# Side-chain edits in a minibinder against protein-arginine rhamnosyltransferase

The target is protein-arginine rhamnosyltransferase.

Target sequence: MKATWDIFCSVVDNYGDIGVTWRLARQLVAEHGLAVRLWVDDLNAFTPMCPGADATAAQQWQHGVDVRHWPAAWLPVAPADVVIGAFACQLPAAYVEAMRARPQPPLWLNLEYLSAEDWVEGCHGLPSPQPNGLRKVFFFPGFTDKTGGLLREGSLLARRDGFQQSAEARRAFLQGLGVDLVPGALLISLFAYENPQLGNWLDALATADQPCHLLVPQGRVVAGLSQWLGEGPLHVGDVRTRGALTVQVLPFVSQDDFDRLLWSCDFNAVRGEDSFVRAQWAGQPMLWHIYVQDENAHWEKLEAFLAHYRCGLSDDADAALLGLWRAWNMDFDMGQAWRAARQHWPELQQHARLWGARQAAQPDLATALVHFYRNSL

Starting binder sequence: MTDEDLMNEPVGRKAAEPLFEIELSQFEKSRAQADDDEDEEEAFATFLDNAGELISNLFQRLREEKEKQ

Folding the sequences together gives this model.
């Protein structure tokens, strides 16, 4: 009998939470042979992630996952062997009662947001008593062997390598998005929040010796491009050239095509959690636009990650890396920071590849979850 | 080293505070779904007892790690 897993995802803040849980659910089915139900309270946040999904369906099978609408009026269902409350979501009271009544209590996990902060290692795997007599366990992803690791599908890096080694595959993918590569151009992806330094960065790209082709998925940052160009709203497919810089707005793409976009580029400026992890797997230099948190908690997260990521660089490349990430996130001169980073580009390229390899040497998040469950038996 | 000693050190506070905040957030969400106002004081007392046990578990783990050093 397959072990059964329930994953609950409450869409409160953005599409990132469902992006993480959808990748996890698919991997548990495809790679671990598990029976997975994914409970989503807002299917309209799910359907962009899964082409062909029906936002009105109470239940649908997608990629072998049993996707369920999480209704306000909960109907009785038998709880799974493993129950994941993603990102501290509150499970339905009747479901928790059913867990308590089960002859063998489920393994109940709280899957937390990714953090590189030191405190995570002490908290990962720690049991939390609950008023119902059940035990809930904190499960923290992270960057060390004392954490749950990062989401990474078993075939991901092999698929990346095959794609990156094929100029034809890269060209065909980009042509499918309407991108005609500028010969010799540095290809950059930009998937970020609004940023006061965008104009300074674009000016630096436009005045550089090397051509640059900036690919911008439709989203929050596009208005900043319009403002820099002095134009009205830009639309999907629009292409503009200023000096050495060509800027192009792309459609919102599937999760799989977003990976290919990152694999295609020489530099990836990404935001949030899911895209940040995918940019690391792309093995190219990157920039993380961290999500702003209450009481400036995001600065500690950013600096904690940089404390890991910077290790192994020469003094000058280290200063350039930190300068670049801080300029974008803390509103310092991004043009100067970009030019400084370009002076150390071969070292930064090698560093990004080595970082990805180091993280890939650890068990991925799905494997860590399965091992945790099997050890709990 | 006592739980009070660990709570007075930055490493103990930096680990305890996020866990408490996560559990407090989930408690608040559960009370938003509840209809019974008479149970609020008892529910909160139960929450505090459980959070206290969680922090005790954390500090036991931190003590064990210090002894290995």
């Amino acid at each position: 009998m397959k072990a059964t897993w329930d994953i609950f995802c409450s869409v409160v803040d953005n599409y990132g939470d469902i992006g993480v849980t959808w990748r996890l659910a698919r991997q548990l089915v495809a790679e671990h042979g598990l029976a997975v139900r994914l409970w989503v309270d807002d299917l309209n946040a799910f359907t962009p992630m899964c082409p062909g999904a029906d936002a009105t369906a109470a239940q649908q099978w997608q990629h072998g996952v049993d996707v369920r609408h999480w209704p306000a009026a909960w109907l009785p269902v038998a709880p799974a062997d493993v129950v994941i409350g993603a990102f501290a979501c509150q499970l339905p009271a009747a479901y928790v009662e059913a867990m308590r009544a089960r002859p063998q209590p489920p393994l109940w996990l709280n899957l937390e947001y990714l953090s590189a902060e030191d405190w995570v290692e002490g908290c990962h795997g720690l049991p939390s008593p609950q008023p119902n007599g059940l035990r809930k366990v904190f499960f923290f992803p992270g960057f060390t062997d004392k954490t749950g690791g990062l989401l990474r599908e078993g075939s991901l890096l092999a698929r990346r390598d095959g794609f990156q080694q094929s100029a034809e595959a890269r060209r065909a993918f980009l042509q499918g998005l309407g991108v005609d590569l500028v010969p010799g151009a540095l290809l950059i992806s930009l998937f970020a929040y609004e940023n006061p330094q965008l104009g300074n960065w674009l000016d630096a790209l436009a005045t550089a010796d090397q051509p640059c082709h900036l690919l911008v998925p439709q989203g929050r940052v596009v208005a900043g491009l319009s403002q820099w160009l002095g134009e009205g709203p830009l639309h999907v497919g629009d292409v503009r050239t200023r000096g050495a810089l060509t800027v192009q707005v792309l459609p919102f793409v599937s999760q799989d095509d977003f990976d290919r976009l990152l694999w295609s580029c020489d530099f990836n400026a990404v935001r949030g959690e899911d895209s940040f992890v995918r940019a690391q797997w792309a093995g190219q230099p990157m920039l993380w636009h961290i999500y702003v948190q209450d009481e400036n908690a995001h600065w500690e997260k950013l600096e904690a990650f940089l404390a890991h990521y910077r290790c192994g660089l020469s003094d000058d490349a280290d200063a350039a890396l930190l300068g670049l990430w801080r300029a974008w996130n803390m509103d310092f001169d991004m043009g100067q920071a970009w030019r400084a980073a370009r002076q150390h580009w071969p070292e930064l390229q090698q560093h990004a590849r080595l970082w990805g390899a180091r993280q890939a040497a650890q068990p991925d998040l799905a494997t860590a979850l399965v091992h945790f469950y099997r050890n709990s038996l | 080293m006592t739980d009070e000693d660990l709570m007075n050190e930055p490493v103990g506070r930096k680990a305890a505070e996020p866990l408490f905040e996560i559990e407090l957030s989930q408690f608040e969400k559960s009370r938003a779904q509840a209809d019974d106002d008479e149970d609020e004081e008892e529910a909160f007392a139960t929450f505090l007892d459980n959070a206290g046990e969680l922090i005790s578990n954390l500090f036991q783990r931190l003590r064990e790690e210090k002894e290995k050093q």

Nothing is measured in the laboratory: all structures and outcomes are computed predictions.

## 1. K14H, N50L and L54H

The model indicates that K14H, N50L and L54H together weaken the interface relative to the starting design, which remains the reference, or best design so far. Binder position 14, in helix 2, grazes target W119 with either side chain. In helix 3, N50L adds target P131 to contacts with P129 and Q130, while L54H sets a more polar ring against target L126, S128 and F138.

Elsewhere, binder L19 leaves target F140, binder E23 loses its salt bridge to target K136, and binder Q26 loses a hydrogen bond to the target A88 backbone. Histidine may suit the largely nonpolar patch poorly, although its effect is not isolated.

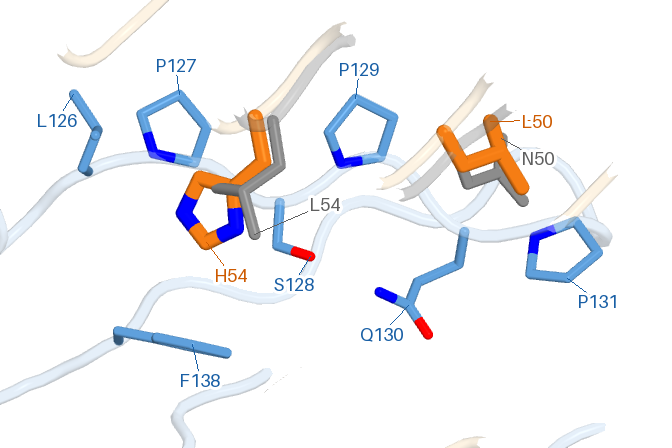
L54H and N50L near target L126, S128, P129, P131 and F138, with old side chains gray, new ones orange and target residues blue. Throughout, dashed lines are the polar contacts of just the one model drawn; some don't hold up in repeat predictions, and the text doesn't count them.

## 2. S25D, Q26L and N50Y

Predicted affinity for the target improves after S25D, Q26L and N50Y, and this candidate becomes the reference. In helix 2, S25D brings a previously free position into light contact with target A88. Q26L still rests against A88 but gives up hydrogen bonds to target K136 and the backbone of target A88 and C89. N50Y extends across target P129, Q130 and now P131, and binder L54 also reaches P129.

Aromatic rings stack well on proline, which may explain the gain, but no single edit can be credited. The hydrogen bonds of binder Q26 appear dispensable in this combination.

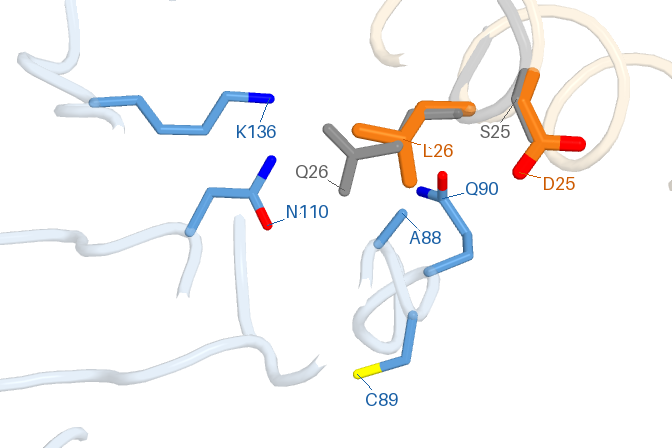
Q26L and S25D near target A88, C89, Q90, N110 and K136.

## 3. D49L

In silico, D49L should not appreciably alter affinity, and the reference is kept. Neither aspartate nor leucine makes a lasting target contact from this helix 3 position, so the added nonpolar surface presumably has no partner.

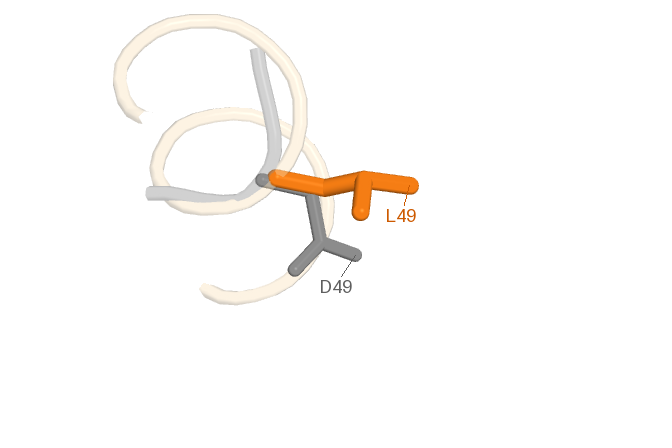
D49L, with no target residue close enough to be drawn.

## 4. P18L, E53L and L58Y

Between the reference and the candidate carrying P18L, E53L and L58Y, the better predicted binder is the reference, by a wide margin. The binder shifts on the target. Its position 18, in helix 2, loses target W119, and its position 58, in helix 3, loses target L126. Binder E53 lies against target P129, whereas L53 meets target C123, L126, F138 and F140.

Binder L19, I22 and L54 also lose target F140, E112 and P129, respectively. The new leucine at 53 may compete for the hydrophobic patch, or the larger residues at 18 and 58 may dislodge the helices.

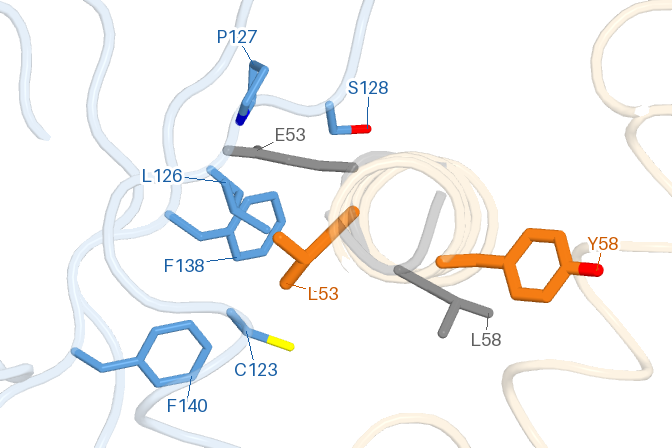
E53L and L58Y near target C123, L126, F138 and F140, with the old binder superposed on the new pose.

## 5. E23Q, L54E and N57F

Following E23Q, L54E and N57F, computed affinity decreases sharply, and the reference stands. The candidate cannot be placed reliably, so only the old contacts inform an explanation. E23Q, in helix 2, removes the charge that pairs with target K136. L54E introduces a carboxylate where leucine lies against target L126 and F138, a probably costly place to bury charge. N57F enlarges a side chain that only skims the target.

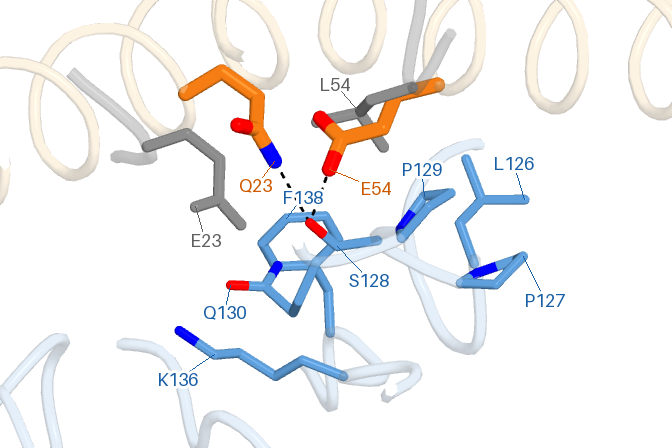
L54E and E23Q near target L126, S128, K136 and F138.

## 6. N57Q

According to the model, N57Q likely has little effect on binding, and it is not retained. Both amides merely brush target L126, P127 and P129 from helix 3, so the extra methylene appears to add nothing useful.

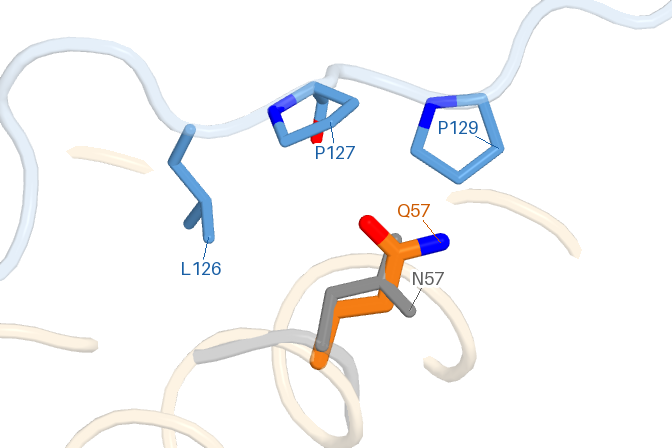
N57Q near target L126, P127 and P129.

## 7. I22V, E23T and L54F

The model indicates that I22V, E23T and L54F greatly weaken the interface, leaving the reference in place. No dependable binding geometry emerges. In the reference, all three binder residues converge on target F138, with I22 also touching target E112 and E23 bonding to target S128 and K136. Shortening two side chains, removing a charge and enlarging the third plausibly disrupts this cluster.

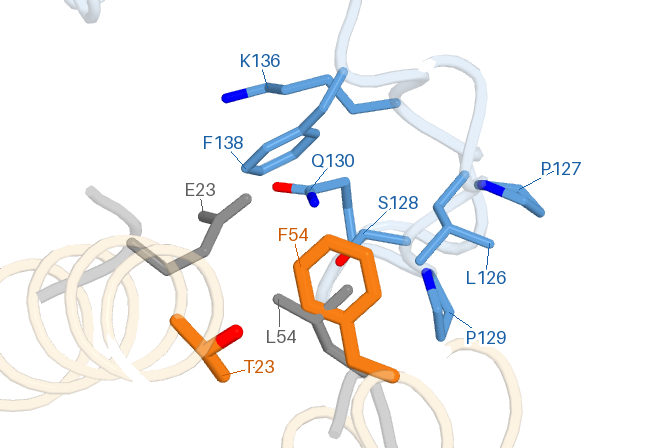
L54F and E23T near target L126, S128, K136 and F138.

## 8. L58F

Predicted affinity after L58F is much reduced, and the edit is discarded. Leucine contacts target L126, while phenylalanine also reaches target G122 and C123. Binder A15 gains contact with target W119, but binder L19 loses target F140. Wider contact at the edited position therefore does not ensure a better design: the rigid ring may disturb the seating of neighboring helix 2.

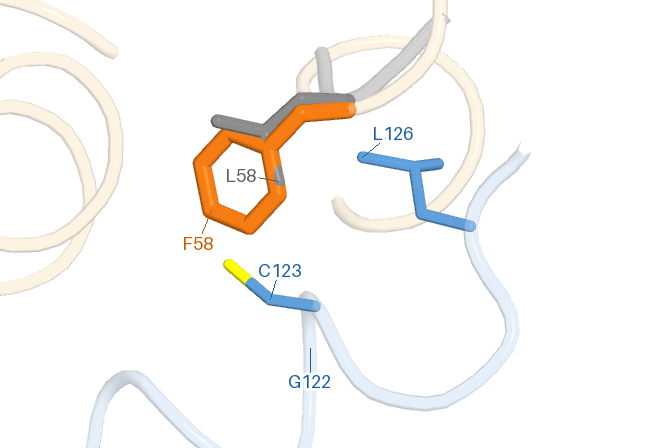
L58F near target G122, C123 and L126.

## 9. A15M

In silico, A15M should leave affinity about the same, so the reference is unchanged. From helix 2, alanine only grazes target W119 and C123, whereas methionine settles against both and against target G122. Binder L54 and R61 lose packing against target P129 and G122, respectively, which may offset the gain.

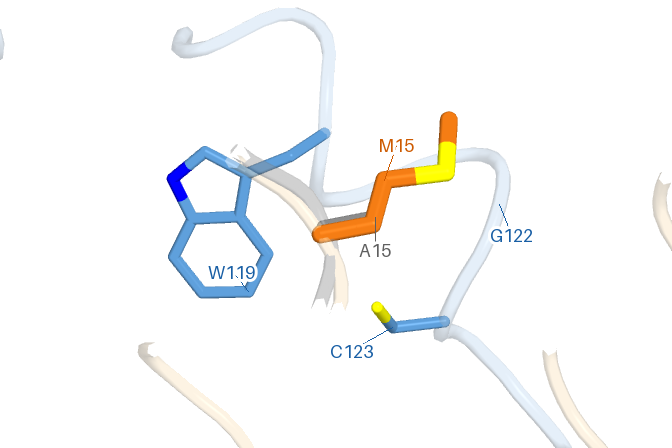
A15M near target W119, G122 and C123.

## 10. E23L, Y50R and E53I

Of the reference and the candidate with E23L, Y50R and E53I, the reference is predicted to bind far better and is kept. The candidate's placement is too uncertain to assign contacts. Leucine cannot reproduce the bonds from binder E23 to target S128 and K136. Y50R replaces the ring covering target P129 to P131 with a flexible, charged chain, and E53I puts a β-branched residue in helix 3 beside target P129. Any of these could contribute.

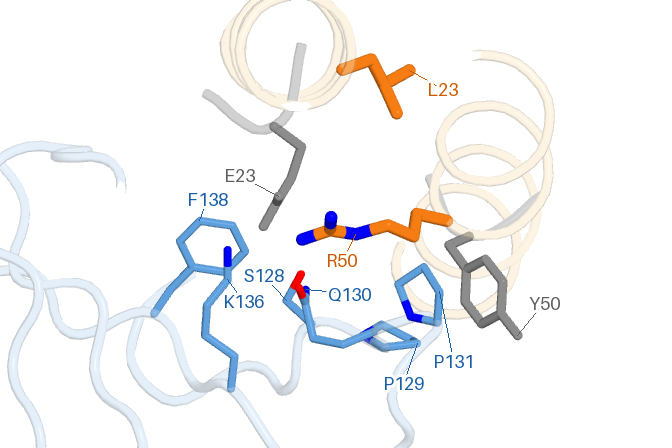
Y50R and E23L near target S128, P129, P131, K136 and F138, with the candidate superposed on the earlier design's pose.

## 11. P18A

Following P18A, modelled affinity increases, and this candidate becomes the reference. Alanine preserves the contact with target W119, and binder V11 now lies against that tryptophan too. Proline lacks the amide hydrogen needed for regular helical bonding, so its replacement may let helix 2 fit more closely along W119.

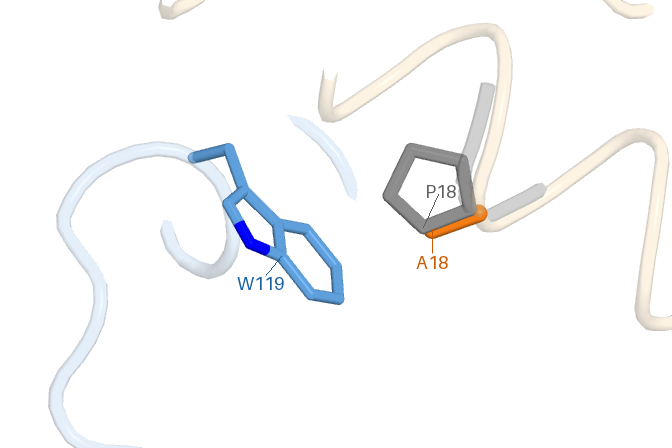
P18A beside target W119.

## 12. A18G

According to the model, A18G likely makes little difference to binding, and alanine is retained. Glycine barely reaches target W119, and binder R61 loses packing against target G122. Binder A15 and L54, however, gain contacts with target W119 and S128, respectively. The similar result suggests that alanine's advantage comes more from removing proline than from its methyl group.

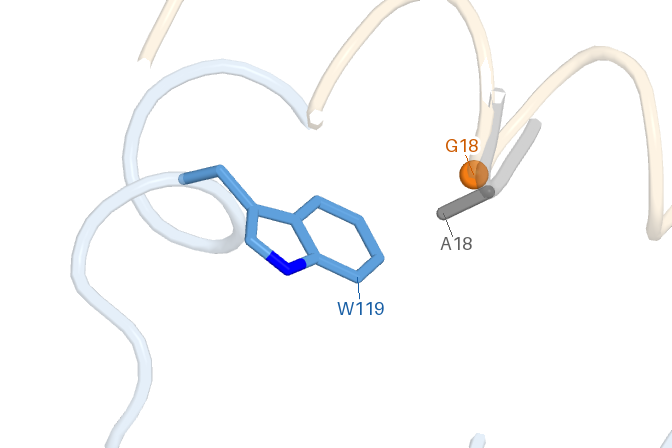
A18G beside target W119.

## 13. A18P, E23Q and R61K

The model indicates that A18P, E23Q and R61K weaken the interface severely, and none is retained. The restored proline still touches target W119, but binder V11 and K14 lose that residue, and K14 loses a salt bridge to target E300. E23Q keeps the hydrogen bond to target S128 and the contact with F138, but not the salt bridge to K136. In helix 3, R61K preserves hydrogen bonds to the target backbone at G122 and H124 while exchanging G125 for E121.

New contacts from binder I22, L54 and N57 do not compensate. Proline probably contributes to the loss, given candidate 11, but the shares of the other edits are unresolved.

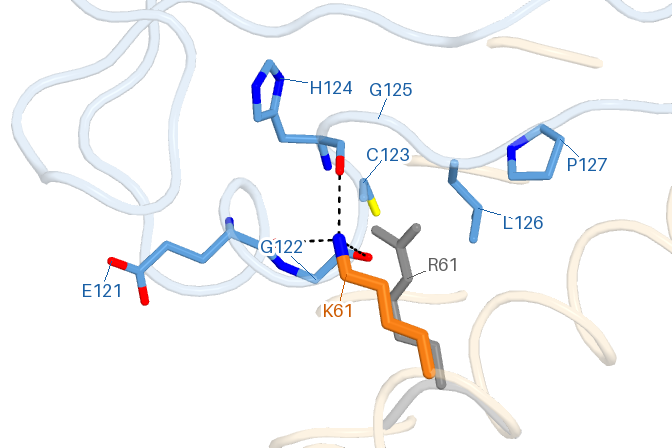
R61K near target E121, G122, H124, G125 and L126.

## Final design and interface preferences

The best design is candidate 11, which carries P18A, S25D, Q26L and N50Y. Its interface is confidently modelled, and it is predicted to bind far better than the starting design.

Final binder sequence: MTDEDLMNEPVGRKAAEALFEIELDLFEKSRAQADDDEDEEEAFATFLDYAGELISNLFQRLREEKEKQ

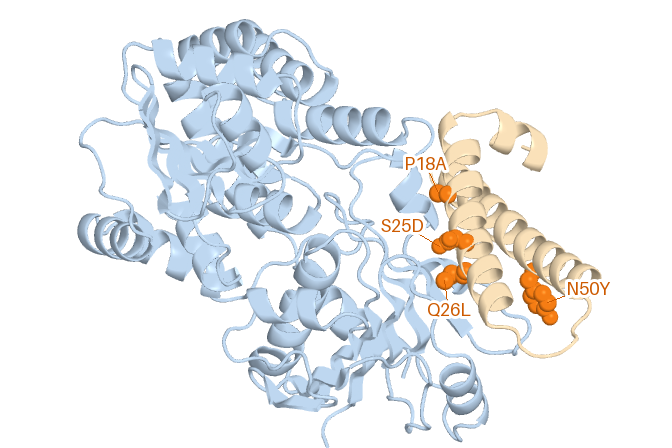
The final complex, with the target pale blue, the binder pale orange and side chains that differ from the start shown as orange spheres.

The predictions favor an aliphatic core of binder L19, I22, L54 and L58 over target C123, L126, F138 and F140. Polar anchors flank it: binder E23 bonds to target S128 and K136, binder K14 pairs with target E300, and binder K29 and R61 donate hydrogen bonds to the target backbone. A small residue other than proline is preferred at binder position 18, beside target W119. Binder Y50, over target P129 to P131, and L26, against target A88 and Q90, are favored as a set with binder D25.

The substitutions tried at binder positions 15, 49 and 57 on their own make little difference. The predictions disfavor aromatic bulk at binder position 58, and every candidate that replaces binder E23 or L54 fares worse, although always alongside other edits. The safest choice is therefore to keep glutamate at 23 and leucine at 54 and 58.